A binder for this site on the XisI protein from Cyanophyceae faced a mixed chemical problem. Nonpolar side chains on the target's strands and helices lay among charged residues and polar loops, and covering the former risked stripping water from the latter. All structures and binding outcomes described here were computed, and none came from an assay.

Target sequence: MTHPNTRHYLLLDTGWDETGRVHAVVLHLRILGEKIYIESDGTERGVALELLELEIPKEDIVLGFIRPKSRHLTNFSVDLS

Starting minibinder, 67 residues: QRIVKVYSGSGNYGDPLVIEEDEEKGTVKGALIIFDPKKGTDLVIYFPEIKISKEIERVFVFIEVKQ

In silico complex, binder last:
Amino acid sequence: MTHPNTRHYLLLDTGWDETGRVHAVVLHLRILGEKIYIESDGTERGVALELLELEIPKEDIVLGFIRPKSRHLTNFSVDLS
Amino acid sequence: QRIVKVYSGSGNYGDPLVIEEDEEKGTVKGALIIFDPKKGTDLVIYFPEIKISKEIERVFVFIEVKQ
Repeated sequence: MTHPNTRHYLLLDTGWDETGRVHAVVLHLRILGEKIYIESDGTERGVALELLELEIPKEDIVLGFIRPKSRHLTNFSVDLS
Repeated sequence: QRIVKVYSGSGNYGDPLVIEEDEEKGTVKGALIIFDPKKGTDLVIYFPEIKISKEIERVFVFIEVKQ
């Protein structure tokens, strides 16, 4: 038995534009166990689709930005651990 | 929890993040290297163009949680 490790990958957009201050999490992926959790996704197309095109099985992808109770309504994993 | 590594998305070769900026559009696109936990190898994710601020600082936060 090994201790589980988790990894977080975050892309932040911070700076200024003509409307003022910009500070946003554009992408947040969390690796836990054998699952990839999409915790935040500001991309236009959606990172889940990119993962599918890279042949990551849908059962290994969790939409972390969707409440656990509603995940069964998606085509992705409902695993919470 | 402890921060293990922090990367800046500079676009340098070998970084876990590669950024291509388009100053005319005010966008970035690029690739992020993450760990594929099931295969135990690296995975390259290409992300589409994202509208960005004119002055951009990117901070990658790599966090290992020990529990």

Initially, binder residues I34 and F62 lay against target Y9, F47 and F60 covered target L11, and L43 and I45 met a nonpolar patch around target L51 and L54. Residues below belong to the binder unless marked as the target's.

## Step 1: F47Y+E55M

F47Y+E55M was predicted to make binding neither stronger nor weaker, so the starting sequence remained the working design. Both replacements lay in loops. Y47 kept an aromatic ring on target L11, while M55 turned a glancing contact with target W16 into packing and a backbone hydrogen bond, without evident benefit.

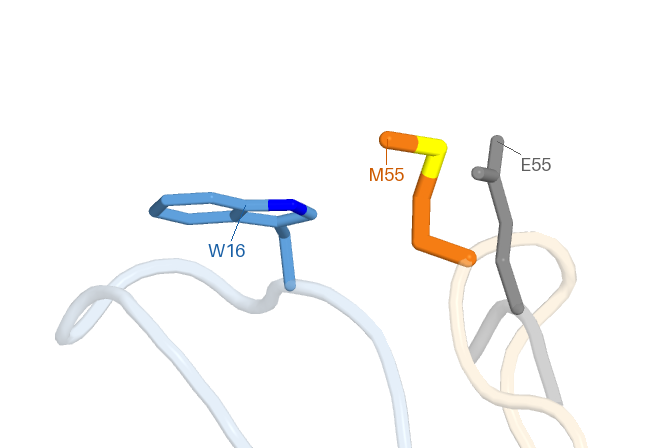
E55M beside target W16, with the old side chain gray, the new one orange and target residues blue. In every panel, a dashed line is a polar contact in that particular model; the text goes by what most predictions agree on, which may be fewer bonds.

## Step 2: I34F+F60T+I63S

The I34F+F60T+I63S form was predicted to perform worse than the working design and was discarded. I34 on strand 4 had contacted target Y9 and L29; on strand 6, F60 had covered target L11 and I63 had grazed target H8. The variant could not be placed reliably, leaving crowding at 34 and lost nonpolar surface as possible explanations.

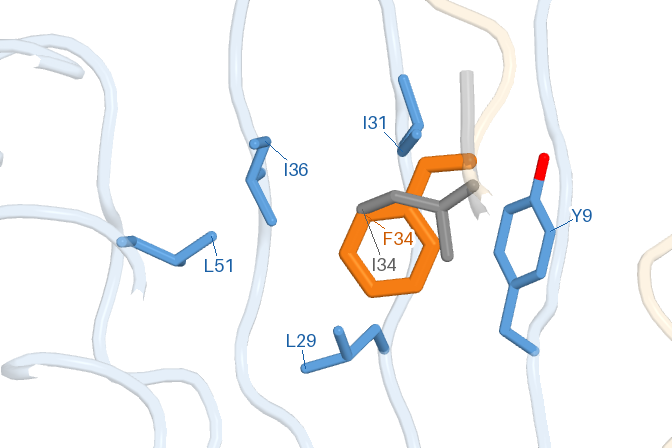
I34F among target Y9, L29, I31, I36 and L51.

## Step 3: K38R+Q67T

The K38R+Q67T variant was expected to associate about as readily as the working design and was not kept. Loop residue R38 preserved lysine's salt bridge to target D60 and added one to target E34, suggesting that either cation suited this acidic patch. Terminal position 67 stayed peripheral.

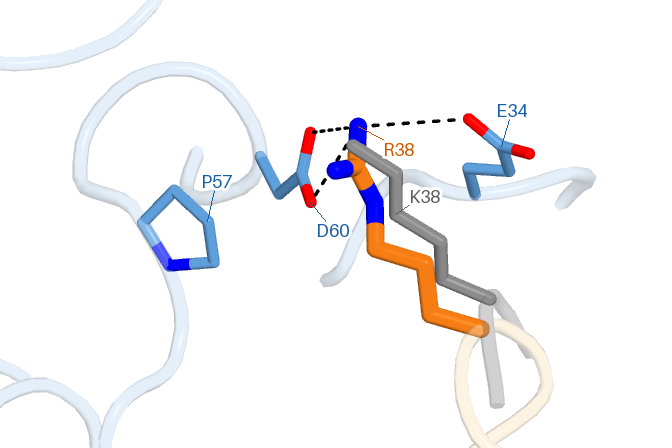
K38R near target E34, P57 and D60.

## Step 4: F35L+I63N+V65H

In predicted binding, F35L+I63N+V65H was neither a gain nor a loss, and the working design stood. On strand 4, L35 lost the ring's packing against target R7 but kept the backbone hydrogen bond to target Y9. Strand 6 positions 63 and 65 still only brushed the target.

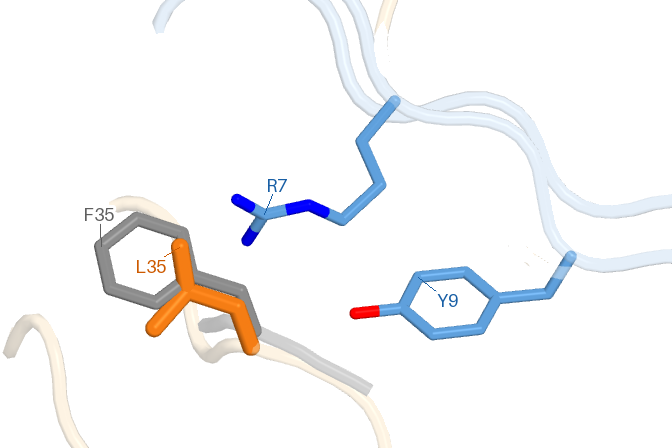
F35L beside target R7 and Y9.

## Step 5: V18I+I56V

V18I+I56V had little computed effect on binding and was set aside. Position 18 on strand 2 remained disengaged. Unlike isoleucine, loop residue V56 settled against target D13, G15, W16 and V22, but the contacts did not explain why this brought no gain.

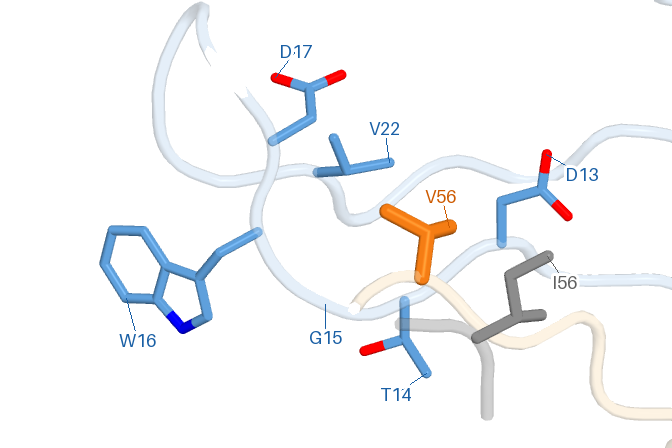
I56V with target D13 through D17 and V22.

## Step 6: I52K+F60W

The modelled I52K+F60W form performed on a par with the working design, which was retained. Loop position 52 lost its faint contact with target D13 despite the complementary charge. W60 covered target L11 as phenylalanine had, suggesting room for a larger ring, although F47 lost its contact there.

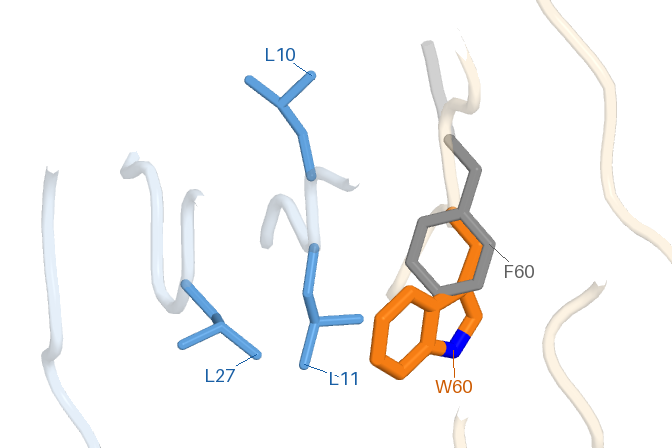
F60W near target L10, L11 and L27.

## Step 7: F35Y+Y46K

The F35Y+Y46K variant was predicted to associate about as readily as the working design and was not adopted. Y35 gave up the packing on target R7 and the backbone hydrogen bond to target Y9, perhaps offset by new backbone pairing between V59 and target L12. On strand 5, K46 merely skimmed target E50, as tyrosine had.

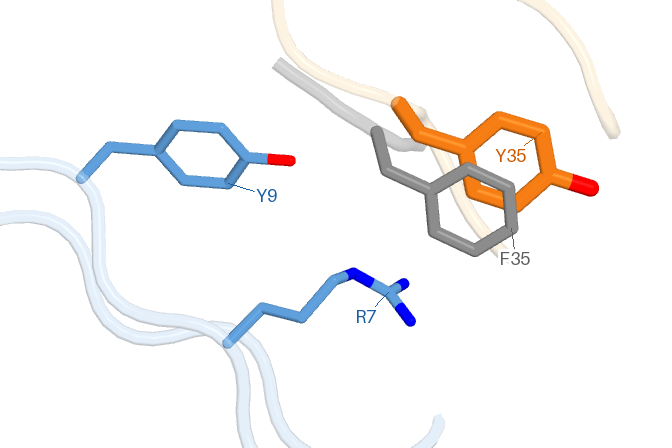
F35Y beside target R7 and Y9.

## Step 8: F35E+R58W

For computed binding, F35E+R58W was neither an advance nor a setback, leaving the working design unchanged. E35 stayed against target R7 and added a salt bridge, so an acid could apparently stand in for the ring. On strand 6, W58 reached target L11, whereas arginine had lacked a stable partner.

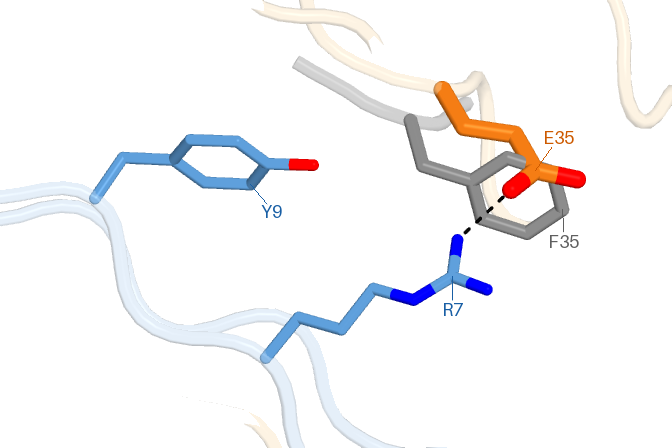
F35E beside target R7 and Y9.

## Step 9: I50V+I52M+V61R

The predicted effect of I50V+I52M+V61R was weaker binding, and it was rejected. Loop residue I50 had rested on target V26 and T43, while I52 had grazed target D13 and strand 6 residue V61 had grazed target L10. No dependable structure emerged; reduced loop packing or a charge beside the target leucine might have been responsible.

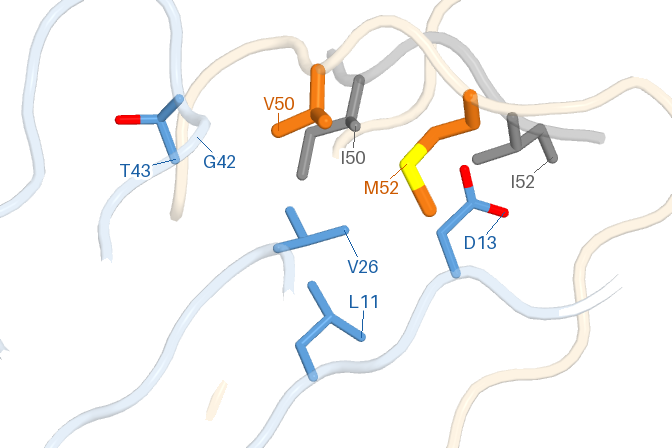
I50V and I52M with target L11, D13, V26, G42 and T43.

## Step 10: L43V+V61R

Against the target, the L43V+V61R form was computed to perform worse than the working design and was dropped. Its placement was uncertain. Shortening strand 5 residue L43 could have cost the packing on target L54 and I56. The recurrence of V61R cast suspicion on arginine near target L10, although that replacement was never tested alone.

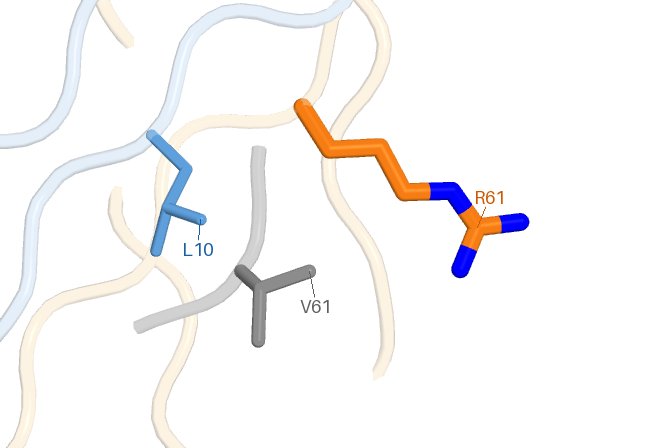
V61R near target L10, with the variant laid onto the earlier design's pose.

## Step 11: L32K+D36L+L43M

The L32K+D36L+L43M variant was expected to associate much as the working design did and was not carried forward. Strand 4 positions 32 and 36 lost marginal contacts with target L27 and I56, respectively. M43 kept target L54 and exchanged target I56 for target L51, suggesting that a flexible nonpolar chain also suited this patch.

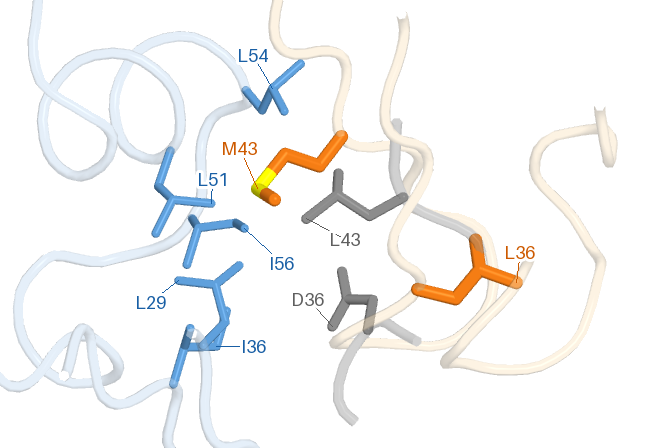
L43M and D36L with target L29, I36, L51, L54 and I56.

## Step 12: K54F+E57L

In predicted binding, K54F+E57L was probably a setback, and the working design stayed. In the original loop, K54 had no lasting partner and E57 scarcely reached target T14. The variant lacked a reliable pose, and these sparse contacts did not explain the result.

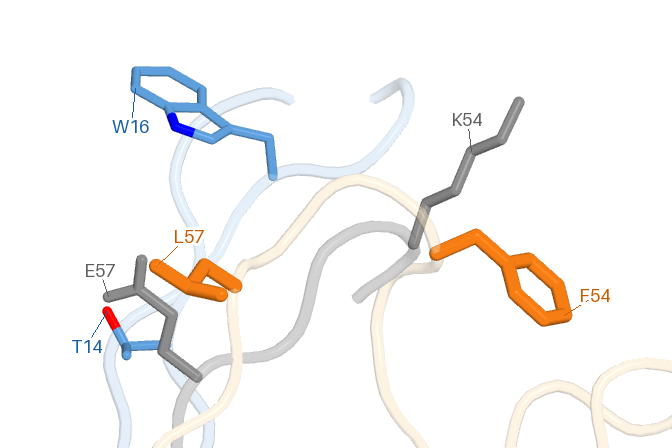
E57L and K54F near target T14 and W16, with the variant laid onto the earlier design's pose.

## Step 13: L17I+E57Y

L17I+E57Y left modelled binding about the same and was not retained. On strand 2, position 17 lost a slight contact with target L11. Y57 formed a backbone hydrogen bond with target T14, which glutamate had only brushed, while I50 lost its packing on target V26.

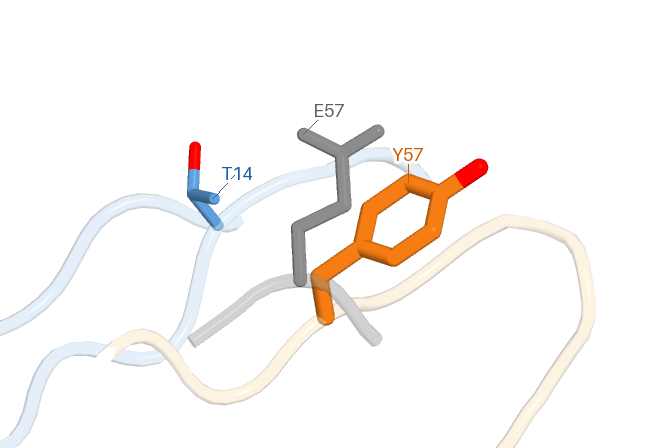
E57Y beside target T14.

## Step 14: Y46K+F47L+E57D

The Y46K+F47L+E57D form was predicted to outperform the working design and took its place. Glancing contacts became backbone hydrogen bonds, from K46 to target E50 and from D57 to target T14. L47 covered target L11 without needing a ring. Both Y46K and the bond to target T14 had appeared in neutral variants, so no single change could be credited.

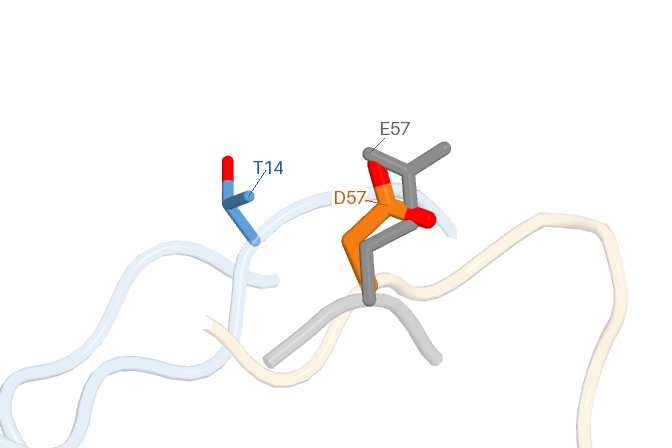
E57D beside target T14.

## Step 15: I56G+F62L

The I56G+F62L variant was computed to associate more readily and became the working design. G56 gave up isoleucine's packing on target G15, W16 and V22, while strand 6 residue L62 kept target Y9 but released target R7. The binder shifted: L17 met target L11, F35 regained its backbone bond to target Y9, and E55 and D57 lost theirs to target W16 and T14. Glycine's flexibility, the smaller leucine or both may have allowed a better overall fit.

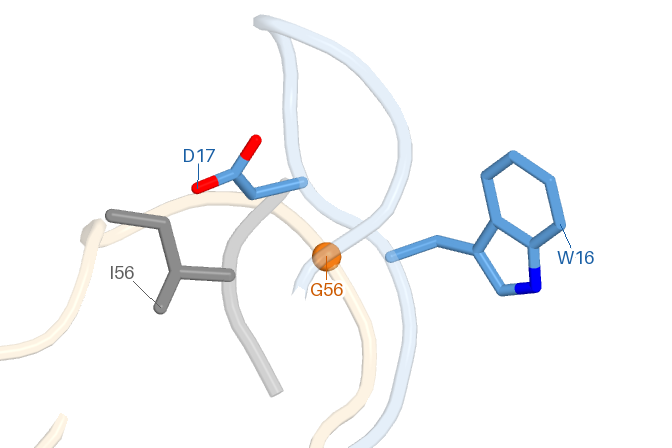
I56G near target W16 and D17, with the old binder laid onto the new pose.

## Step 16: V59T+V65I

In predicted binding, V59T+V65I improved on the working design and was kept. Both strand 6 positions retained their backbone hydrogen bonds, 59 to target T14 and 65 to target H8, consistent with the strand preference of β-branched residues. The larger I65 added packing on target H8 and L10, and Q67 gained a hydrogen bond to target H8. These contacts plausibly helped, though the replacements were not tested separately.

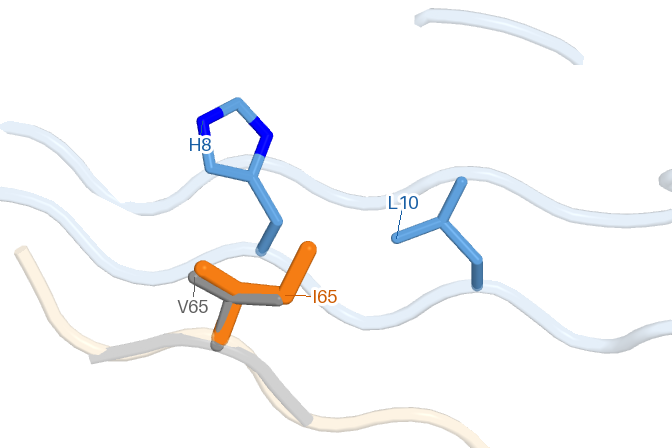
V65I beside target H8 and L10.

## What the predictions favored

The best design carried Y46K+F47L+I56G+E57D+V59T+F62L+V65I. It was predicted to bind far better than the start, through a confidently modelled interface.

Final sequence: QRIVKVYSGSGNYGDPLVIEEDEEKGTVKGALIIFDPKKGTDLVIKLPEIKISKEGDRTFVLIEIKQ

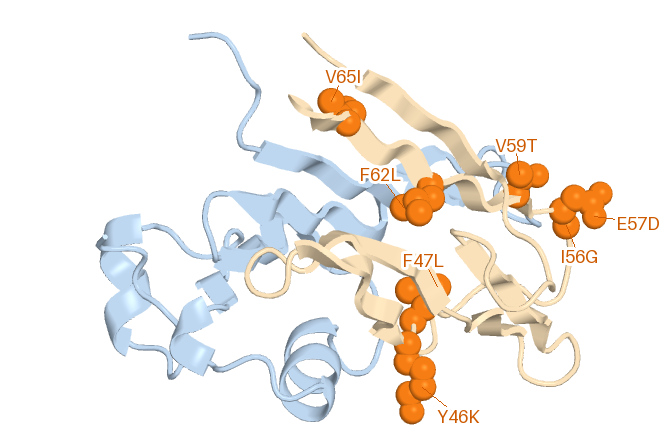
The whole final complex, with the target pale blue, the binder pale orange and side chains differing from the start as orange spheres.

The predictions favored extended backbone pairing along the target's strand and adjoining loop. D57, T59, V61, I63, I65 and Q67 bonded to target W16, T14, L12, L10, H8 and T6, respectively. Several neutral variants had instead paired V59 with target L12, suggesting that the alignment had slid by two residues. The favored arrangement had β-branched residues at 59, 61, 63 and 65, glycine at 56 and leucine at 62.

Around this pairing, the models favored nonpolar side chains: L17, L47 and F60 on target L11, I34 and L62 on target Y9, L43 on target L54 and I56, and I45 on target L51. Complementary charges completed the interface, with K38 meeting target D60, R58 meeting target D13 and D17, and E64 meeting target R7. Position 35 tolerated varied chemistry.

The predictions disfavored combinations that placed arginine at 61 while shortening 43 or 50, or that enlarged 34 while making 60 and 63 small and polar. Nonpolar residues at both 54 and 57 were probably also best avoided. Added local contacts often brought no predicted gain, so the fit of the whole strand appeared to be the better guide.